# Designing a Minibinder for a DUF3127 Domain-Containing Protein

How can one small protein complement two chemically different surfaces? The site on this DUF3127 domain-containing protein from Gammaproteobacteria combined strands, where aromatic rings lay among lysine and arginine side chains, with a C-terminal tail that mixed aspartates and hydrophobic residues. The candidate binder was a three-helix protein of 64 residues.

All structures here were computed, and every effect on binding was a judgment drawn from a model's rating of the interface, with nothing measured.

Target sequence: MAYQASGRLHKIFDTEQKSANFQAREFVIEVQDGQYPQMIKFQLVQDKCNLIDGFSEGDMIDVDFDLRGREWNERFFTNLQAWRISHAGEASGGGAASGAASGPASGAAPAGGGAASGDFDDDIPF

Starting binder sequence: SMSEEEAYEKLLEEAKDIVRDLKKRNPGIDEDEAMNYLFNYFGDYEELFDKAIDKISDFIKSLQ

Folding the sequences together gives this model.
Amino acid sequence: MAYQASGRLHKIFDTEQKSANFQAREFVIEVQDGQYPQMIKFQLVQDKCNLIDGFSEGDMIDVDFDLRGREWNERFFTNLQAWRISHAGEASGGGAASGAASGPASGAAPAGGGAASGDFDDDIPF
Amino acid sequence: SMSEEEAYEKLLEEAKDIVRDLKKRNPGIDEDEAMNYLFNYFGDYEELFDKAIDKISDFIKSLQ
């Protein structure tokens, strides 16, 4: 079961494209929790780095993500790895973005998890 | 069809390139921050990454 968070896209960082087969990108959303906004950082890896390209800071978005955790050298690392991003309130039944949302269909055959696999990325996209 | 040795060497060189860039962008980055980035970056290649992890750690330390 995937996890989902919703909030305002607060910050988009640059993609870390170091050439060959590997890239990552981070972004932060502001999640309103009544009293205090929570600044939640997510990571996109490989072909998922382009998922944020259709969004701008200030947008209300829904983020589908996995919990990624690792122990190394008695230290613990936890990251929120996003794999789908959609506009909040537009995705549920608005239908207004249906024409724009069909853009992913022109390359959308994601091959679960294979690095940069998927139909638009039989090569690594960068 | 790439041999395990070739895949290992490519992963290792990519990890070093990433570390160099991380250090350039954030000269104060410590080993934990760099390693966390790499864990997420190579998440789909965990087994291969683990084989290189000691050399990657040594490389990170060499830049500090």
């Amino acid at each position: 079961m995937a996890y989902q968070a919703s909030g305002r896209l607060h910050k988009i960082f640059d993609t870390e494209q170091k050439s060959a087969n590997f890239q990552a990108r981070e972004f932060v959303i502001e999640v309103q929790d009544g009293q205090y906004p929570q600044m939640i950082k997510f990571q996109l890896v490989q072909d998922k780095c382009n998922l944020i390209d259709g969004f701008s800071e200030g947008d209300m978005i829904d983020v589908d993500f996995d919990l990624r955790g690792r122990e190394w050298n008695e230290r613990f690392f936890t990251n929120l790895q996003a794999w789908r991003i959609s506009h909040a309130g537009e995705a549920s039944g608005g239908g207004a973005a249906s024409g724009a949302a069909s853009g992913p269909a022109s390359g959308a055959a994601p091959a679960g998890g294979g690095a940069a696999s998927g139909d638009f990325d039989d090569d690594i996209p960068f | 069809s790439m041999s395990e040795e070739e895949a290992y060497e490519k992963l290792l060189e990519e990890a070093k390139d990433i570390v160099r860039d991380l250090k350039k962008r954030n000269p104060g980055i410590d080993e934990d921050e760099a390693m966390n980035y790499l864990f997420n970056y190579f998440g789909d290649y965990e087994e291969l990454f683990d084989k290189a992890i000691d050399k990657i750690s040594d490389f990170i330390k060499s830049l500090q």

The model could not place the starting design on the target with confidence. Each step mutated the current lead, the best design up to then, and was compared with it.

## Helices 1 and 2

Step 1 introduced E14A in helix 1 and Y37D in helix 2, and the design came out ahead in the prediction. A defined complex now appeared. The binder's Ala14 rested against Phe126 at the end of the target's tail, while its Asp37 lay against the target's Lys18 and Phe22 and formed a salt bridge with the lysine. Alanine plausibly suited an aromatic neighbor better than glutamate, and aspartate supplied a complementary charge, but neither mutation was tested alone. Both were carried forward in the new lead.

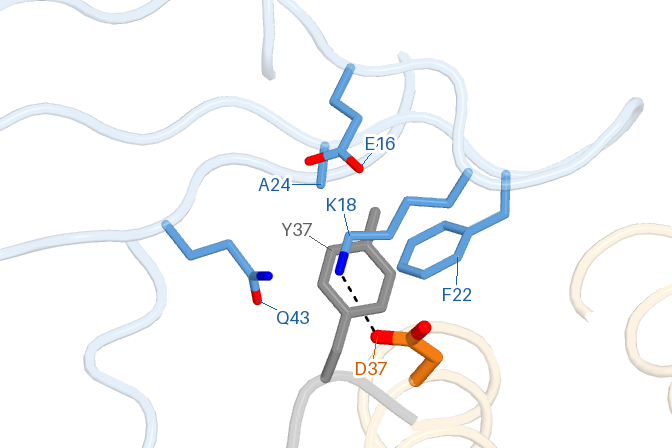
Y37D near the target's Lys18 and Phe22, with the old side chain gray, the new one orange and target residues blue. Each close-up shows one of several predicted models, with close polar atoms joined by dashes; the description keeps to bonds found in a majority of the models.

Step 2 made D21Y in helix 1, giving a far poorer predicted binder. The binder's Asp21 had touched the target's Ser19 and hydrogen-bonded to the backbone of its Ala20. The variant had no reliable placement. A short carboxylate is a good acceptor for a backbone NH, and a bulky tyrosine probably could not reproduce that geometry. The lead was unchanged.

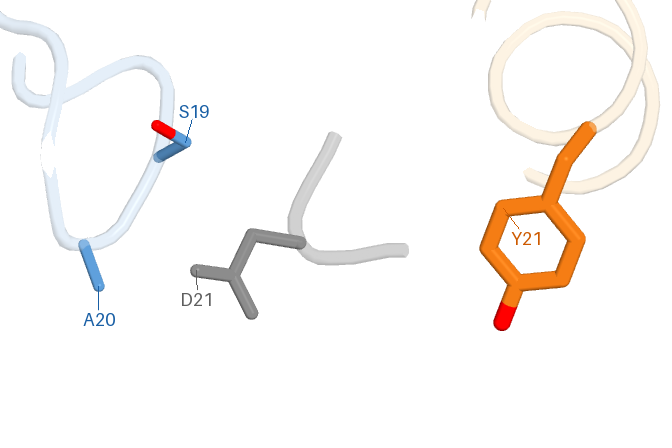
D21Y, overlaid on the earlier design's pose, beside the target's Ser19 and Ala20.

## Helix 3 and its neighbors

Step 3 paired E46I with E47K in helix 3, and the variant ranked far worse. The binder's Glu46 had leaned on the target's Arg70 and formed a salt bridge with it, whereas Glu47 had no consistent partner. Losing that bridge was the likelier reason the model could no longer settle on a complex, although adding a lysine near an arginine-rich surface may have contributed. Neither mutation was kept.

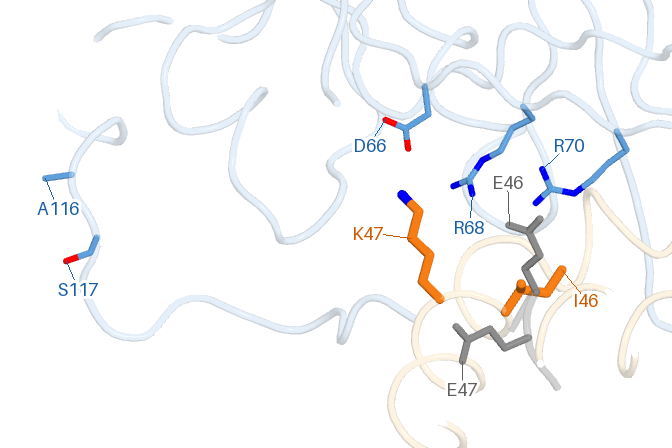
E46I and E47K with the target's Asp66, Arg68 and Arg70.

With E31V in helix 2 and L48Y in helix 3, step 4 underperformed in silico and was discarded. The binder's Glu31 had only grazed the target's Trp72, while Leu48 had nestled against Phe120 of the target's tail. The new pose was uncertain. Tyrosine may have been too large for the leucine's place, or valine, a weaker helix former, may have unsettled helix 2.

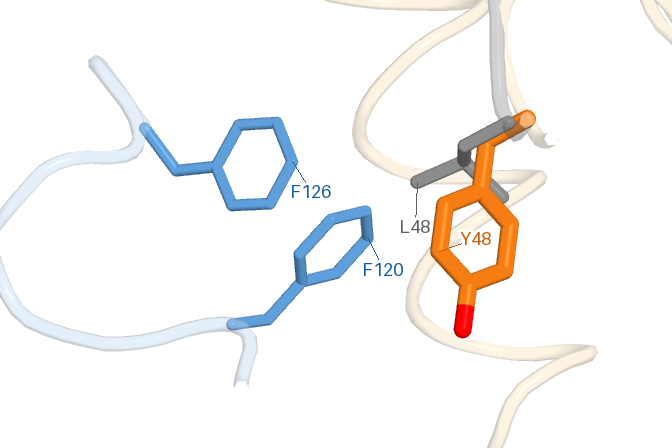
L48Y near the target's Phe120 and Phe126.

Step 5 combined N40T in helix 2 with D50L in helix 3, and by the model it was far less likely to bind. The binder's Asn40 had hydrogen-bonded to the target's Asn79, and its Asp50 had formed a salt bridge with Arg70. No dependable pose remained. Leucine could not pair with a charge, and threonine had a shorter reach than asparagine, so either might have been responsible. Both were dropped.

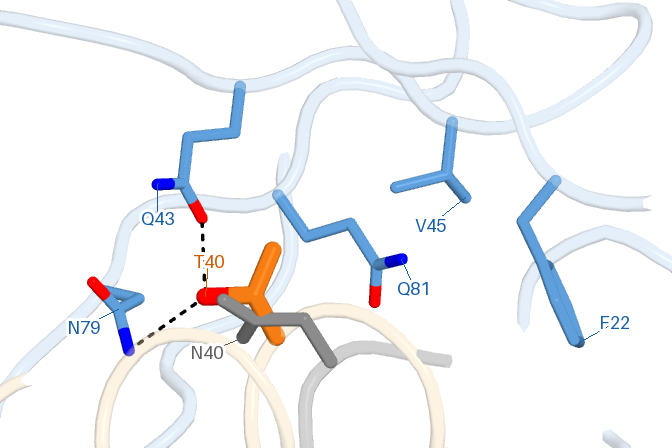
N40T among the target's Phe22, Asn79 and Gln81.

D50E alone, in step 6, came out behind the current lead. Glutamate preserved the charge with which the binder's Asp50 had engaged the target's Arg70, yet the binding mode became unclear. This suggested that reach mattered as well as charge, since the side chain had grown by just a methylene group. Aspartate stayed.

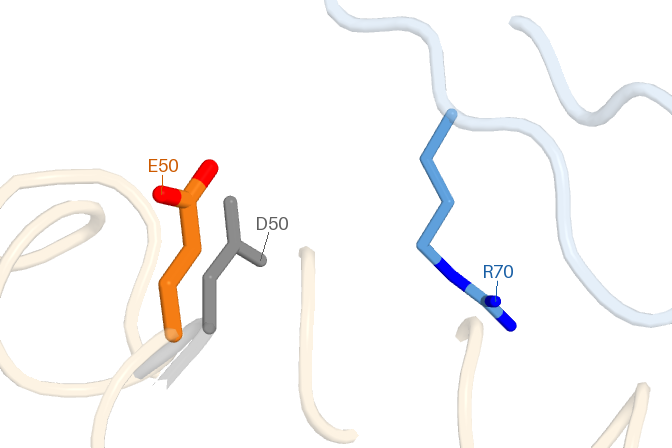
D50E beside the target's Arg70.

## The connecting loop and the target's tail

Step 7 brought Y45W, in the loop between helices 2 and 3, together with E47Q in helix 3, and the result ranked far worse. The binder's Tyr45 had lain against the target's Pro125 and Phe126, while Glu47 lacked a steady contact. The variant could not be positioned reliably and was set aside. Aromatic rings stack well on proline, but the larger indole may not have fitted here.

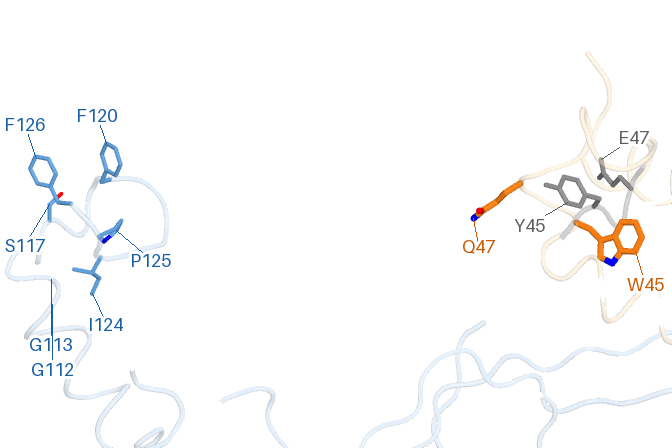
Y45W and E47Q with the target's Ile124, Pro125 and Phe126.

In step 8, F39P in helix 2 and G43Q in the following loop produced a much poorer predicted binder. The binder's Phe39 had pressed against the target's Arg70 and Trp72, and the backbone of Gly43 had hydrogen-bonded to Arg68. The model lost confidence in the complex. Proline was the stronger suspect, because it removed an aromatic ring and tends to break helices, but the pair did not establish this. The lead stood.

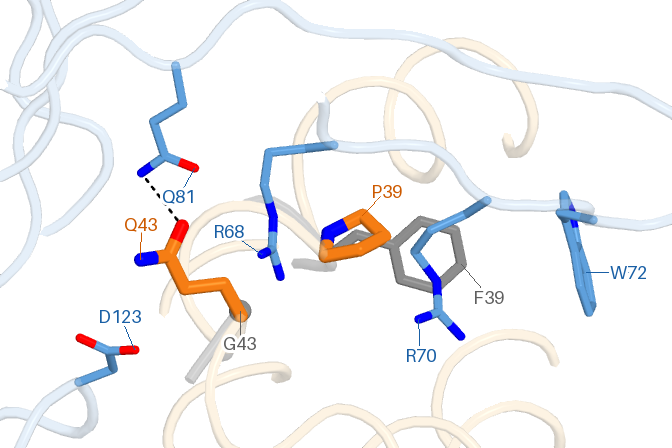
F39P and G43Q near the target's Arg68, Arg70 and Trp72.

Step 9 tried L11W in helix 1 with Y45Q in the loop, and it underperformed in silico. The binder's Leu11 and Tyr45 had both contacted the target's Phe126, with the tyrosine also covering Pro125. Enlarging one side chain while making the other more polar may have spoiled the pocket for the tail, and no clear pose emerged. Neither mutation was retained.

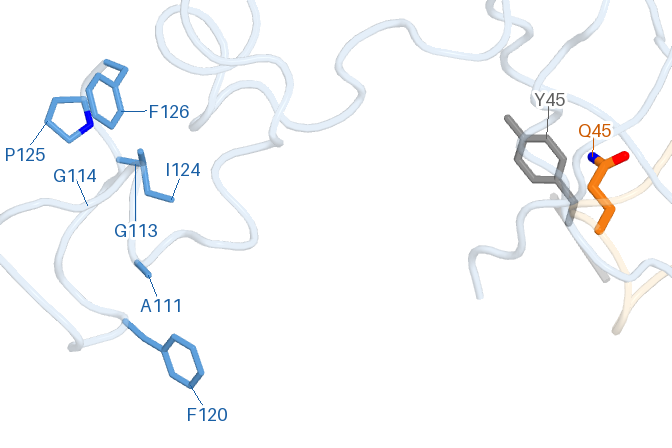
Y45Q with the target's Ile124, Pro125 and Phe126.

The single loop mutation G43K, in step 10, made the design less likely to bind, by the model. The binder's Gly43 had offered its backbone to the target's Arg68. Lysine would have brought a positive charge toward that arginine, and repulsion could explain why the variant had no settled placement. It was not adopted.

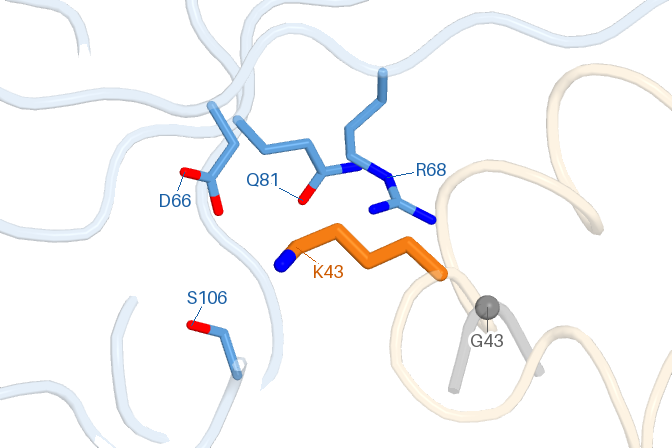
G43K near the target's Asp66, Arg68 and Gln81.

Step 11 made L11E in helix 1 and ranked worse. The binder's Leu11 had given the target's Phe126 a nonpolar surface to rest on, whereas the glutamate variant had no convincing pose. Burying a carboxylate beside a phenyl ring is costly, which was a reasonable explanation. Leucine remained.

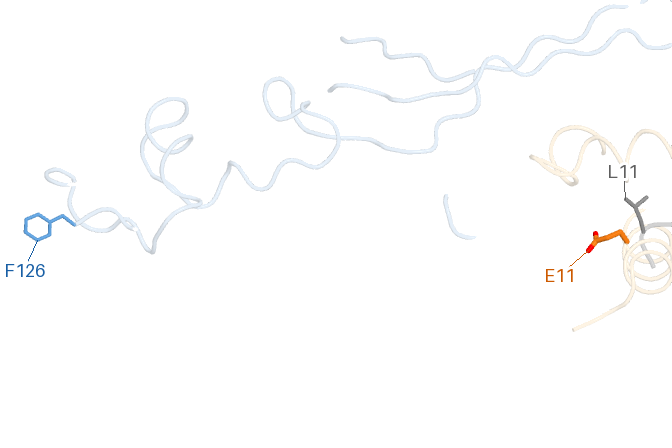
L11E beside the target's Phe126.

For step 12, F42V in helix 2 accompanied E46R in helix 3, and the design fell far behind in the prediction. The binder's Phe42 had also bordered the target's Phe126, and Glu46 had been salt-bridged to Arg70. The variant, which the model could not place securely, probably suffered from both a smaller hydrophobic surface and like charges facing each other. Their shares could not be separated, and both were dropped.

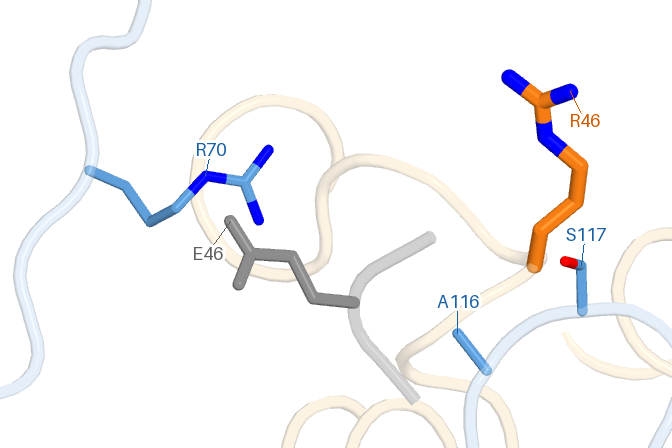
E46R, overlaid on the earlier design's pose, near the target's Arg70.

## The N-terminus and the flanking helices

Step 13 joined S1L at the binder's N-terminus to D50E in helix 3, giving a poorer predicted binder. Ser1 had merely brushed the target's Phe120 and Asp122, while Asp50 had paired with its Arg70. The pose again became doubtful. D50E had produced a similar setback alone, so the leucine evidently offered no rescue, and the lead was retained.

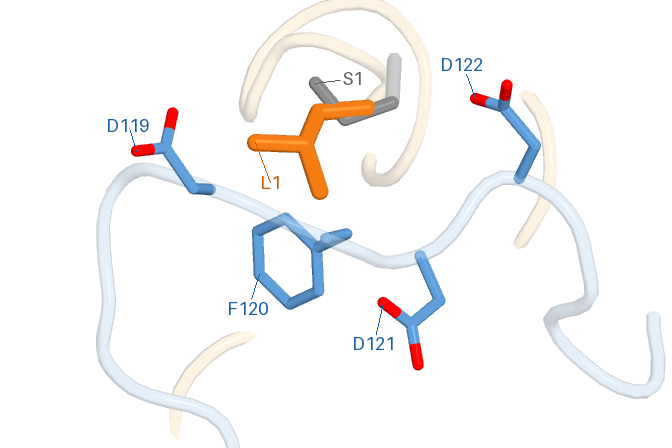
S1L near the target's Asp119, Phe120, Asp121 and Asp122.

L11Y in helix 1 and I53V in helix 3 formed step 14, which ranked worse and was not kept. The binder's Leu11 had met the target's Phe126, and Ile53 had met Trp72. Neither contact could be confirmed in the variant. Valine may have fallen short of the tryptophan. Designs with tryptophan, glutamate or tyrosine at position 11 had now all lost ground, consistent with a preference for leucine's size and nonpolar character, though only glutamate was tested alone.

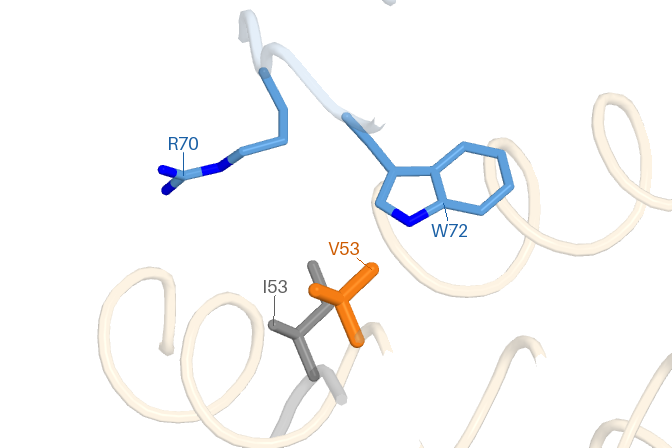
I53V near the target's Arg70 and Trp72.

Step 15 applied E4L in helix 1 and L48V in helix 3, and came out behind in the prediction. The binder's Glu4 and Leu48 had both touched the target's Phe120, and the variant lacked a trustworthy pose. Together with step 4, this hinted that position 48 needed leucine's shape, although both steps carried another mutation. The lead did not change.

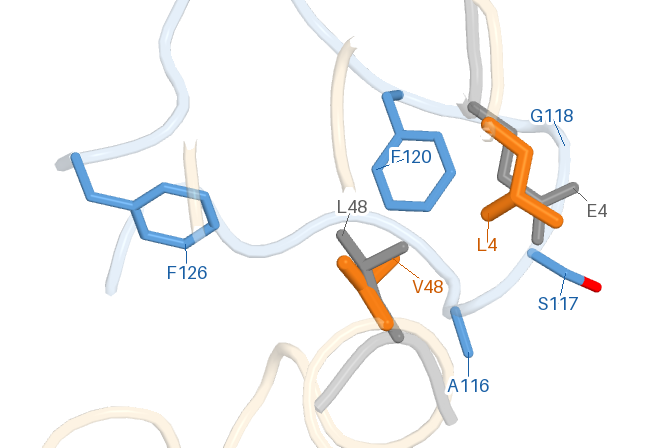
E4L and L48V, overlaid on the earlier design's pose, near the target's Phe120 and Phe126.

## Around the target's Phe22

Step 16 made I18M in helix 1, and it far outperformed the current lead in silico. The binder's Ile18 had scarcely reached the target's Ser19, but Met18 settled against Phe22. Methionine's longer, unbranched side chain probably found a ring that isoleucine could not reach.

Contacts shifted elsewhere too. The binder's Phe39 gained the target's Phe77, Asn40 gained Phe22, and Tyr41 gained Asn21. The target's Arg68 lost its hydrogen bond to the binder's Gly43 backbone and its salt bridge with Asp44, so those links appeared dispensable. This variant became the lead.

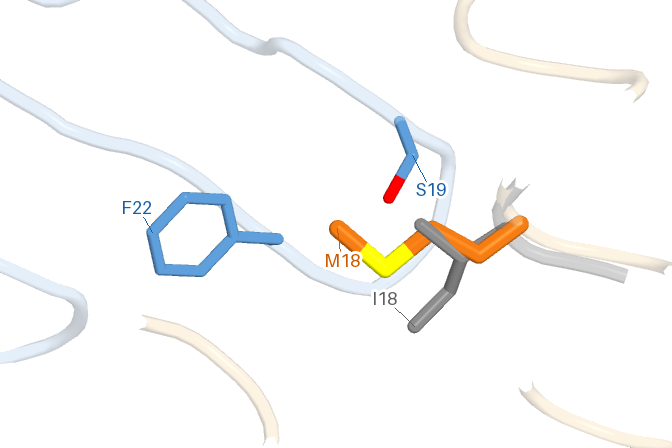
I18M with the target's Ser19 and Phe22.

Step 17 combined N40T in helix 2 with G43Q in the loop, and the design was more likely to bind, by the model. The binder's Thr40 maintained the contact that Asn40 had made with the target's Phe22. Gly43 had by then only skimmed the target's Arg68, whereas Gln43 hydrogen-bonded to Gln81. Threonine's methyl group may have suited the ring, and glutamine added a neutral polar partner, but neither was isolated. Both were kept.

Each had appeared in a losing pair, in steps 5 and 8. Those losses may have come from D50L and F39P, or the interface may have become more receptive after I18M.

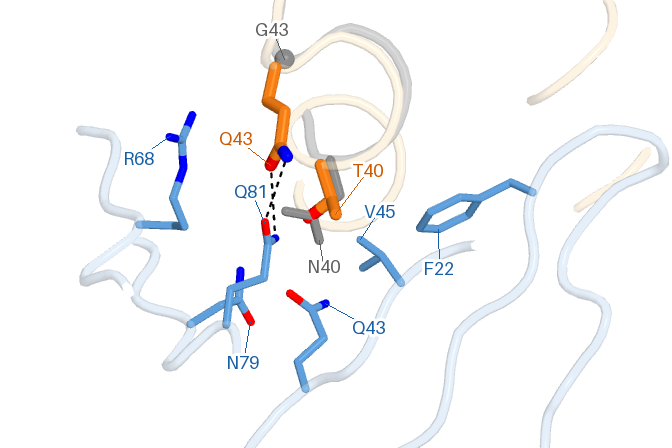
N40T and G43Q among the target's Phe22, Arg68 and Gln81.

## What the predictions favored

The best design came from step 17 and carried E14A, I18M, Y37D, N40T and G43Q. It ranked far better than the start and had a confidently predicted interface.

Final binder sequence: SMSEEEAYEKLLEAAKDMVRDLKKRNPGIDEDEAMNDLFTYFQDYEELFDKAIDKISDFIKSLQ

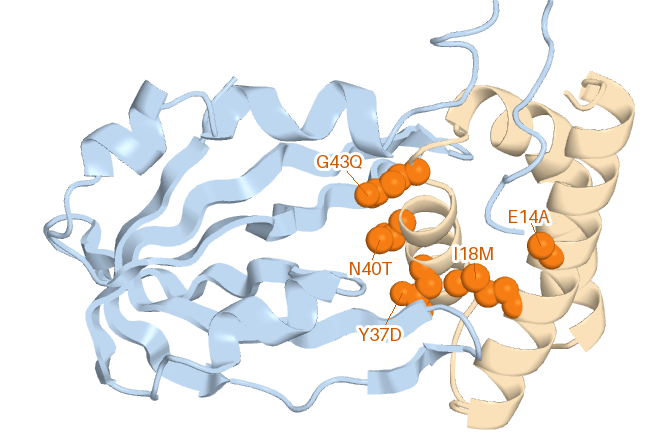
The final complex, with the target pale blue, the binder pale orange and side chains differing from the start shown as orange spheres.

The predictions favored closely fitting nonpolar surfaces for the target's aromatic rings. The binder's Met18, Thr40 and Tyr41 gathered around Phe22, its Met35 and Ile53 met Trp72, and its Phe39 spanned Trp72 and Phe77. On the target's tail, Phe126 lay against the binder's Leu11, Ala14, Phe42 and Tyr45, and Phe120 against Met2, Ala7 and Leu48.

They also favored acids opposite the target's basic residues: Asp37 for Lys18, Asp32 for Arg75, and Glu46 with the short Asp50 for Arg70. Hydrogen bonds ran from the binder's Asp21 to the Ala20 backbone, from Asn36 to Asn79, and from Gln43 to Gln81.

Judging by single mutations, the model disfavored tyrosine at binder position 21, glutamate at 11 or 50, and lysine at 43. Paired mutations argued more tentatively against removing the acids facing Arg70, putting proline in helix 2, or resizing the hydrophobic side chains that held the target's tail.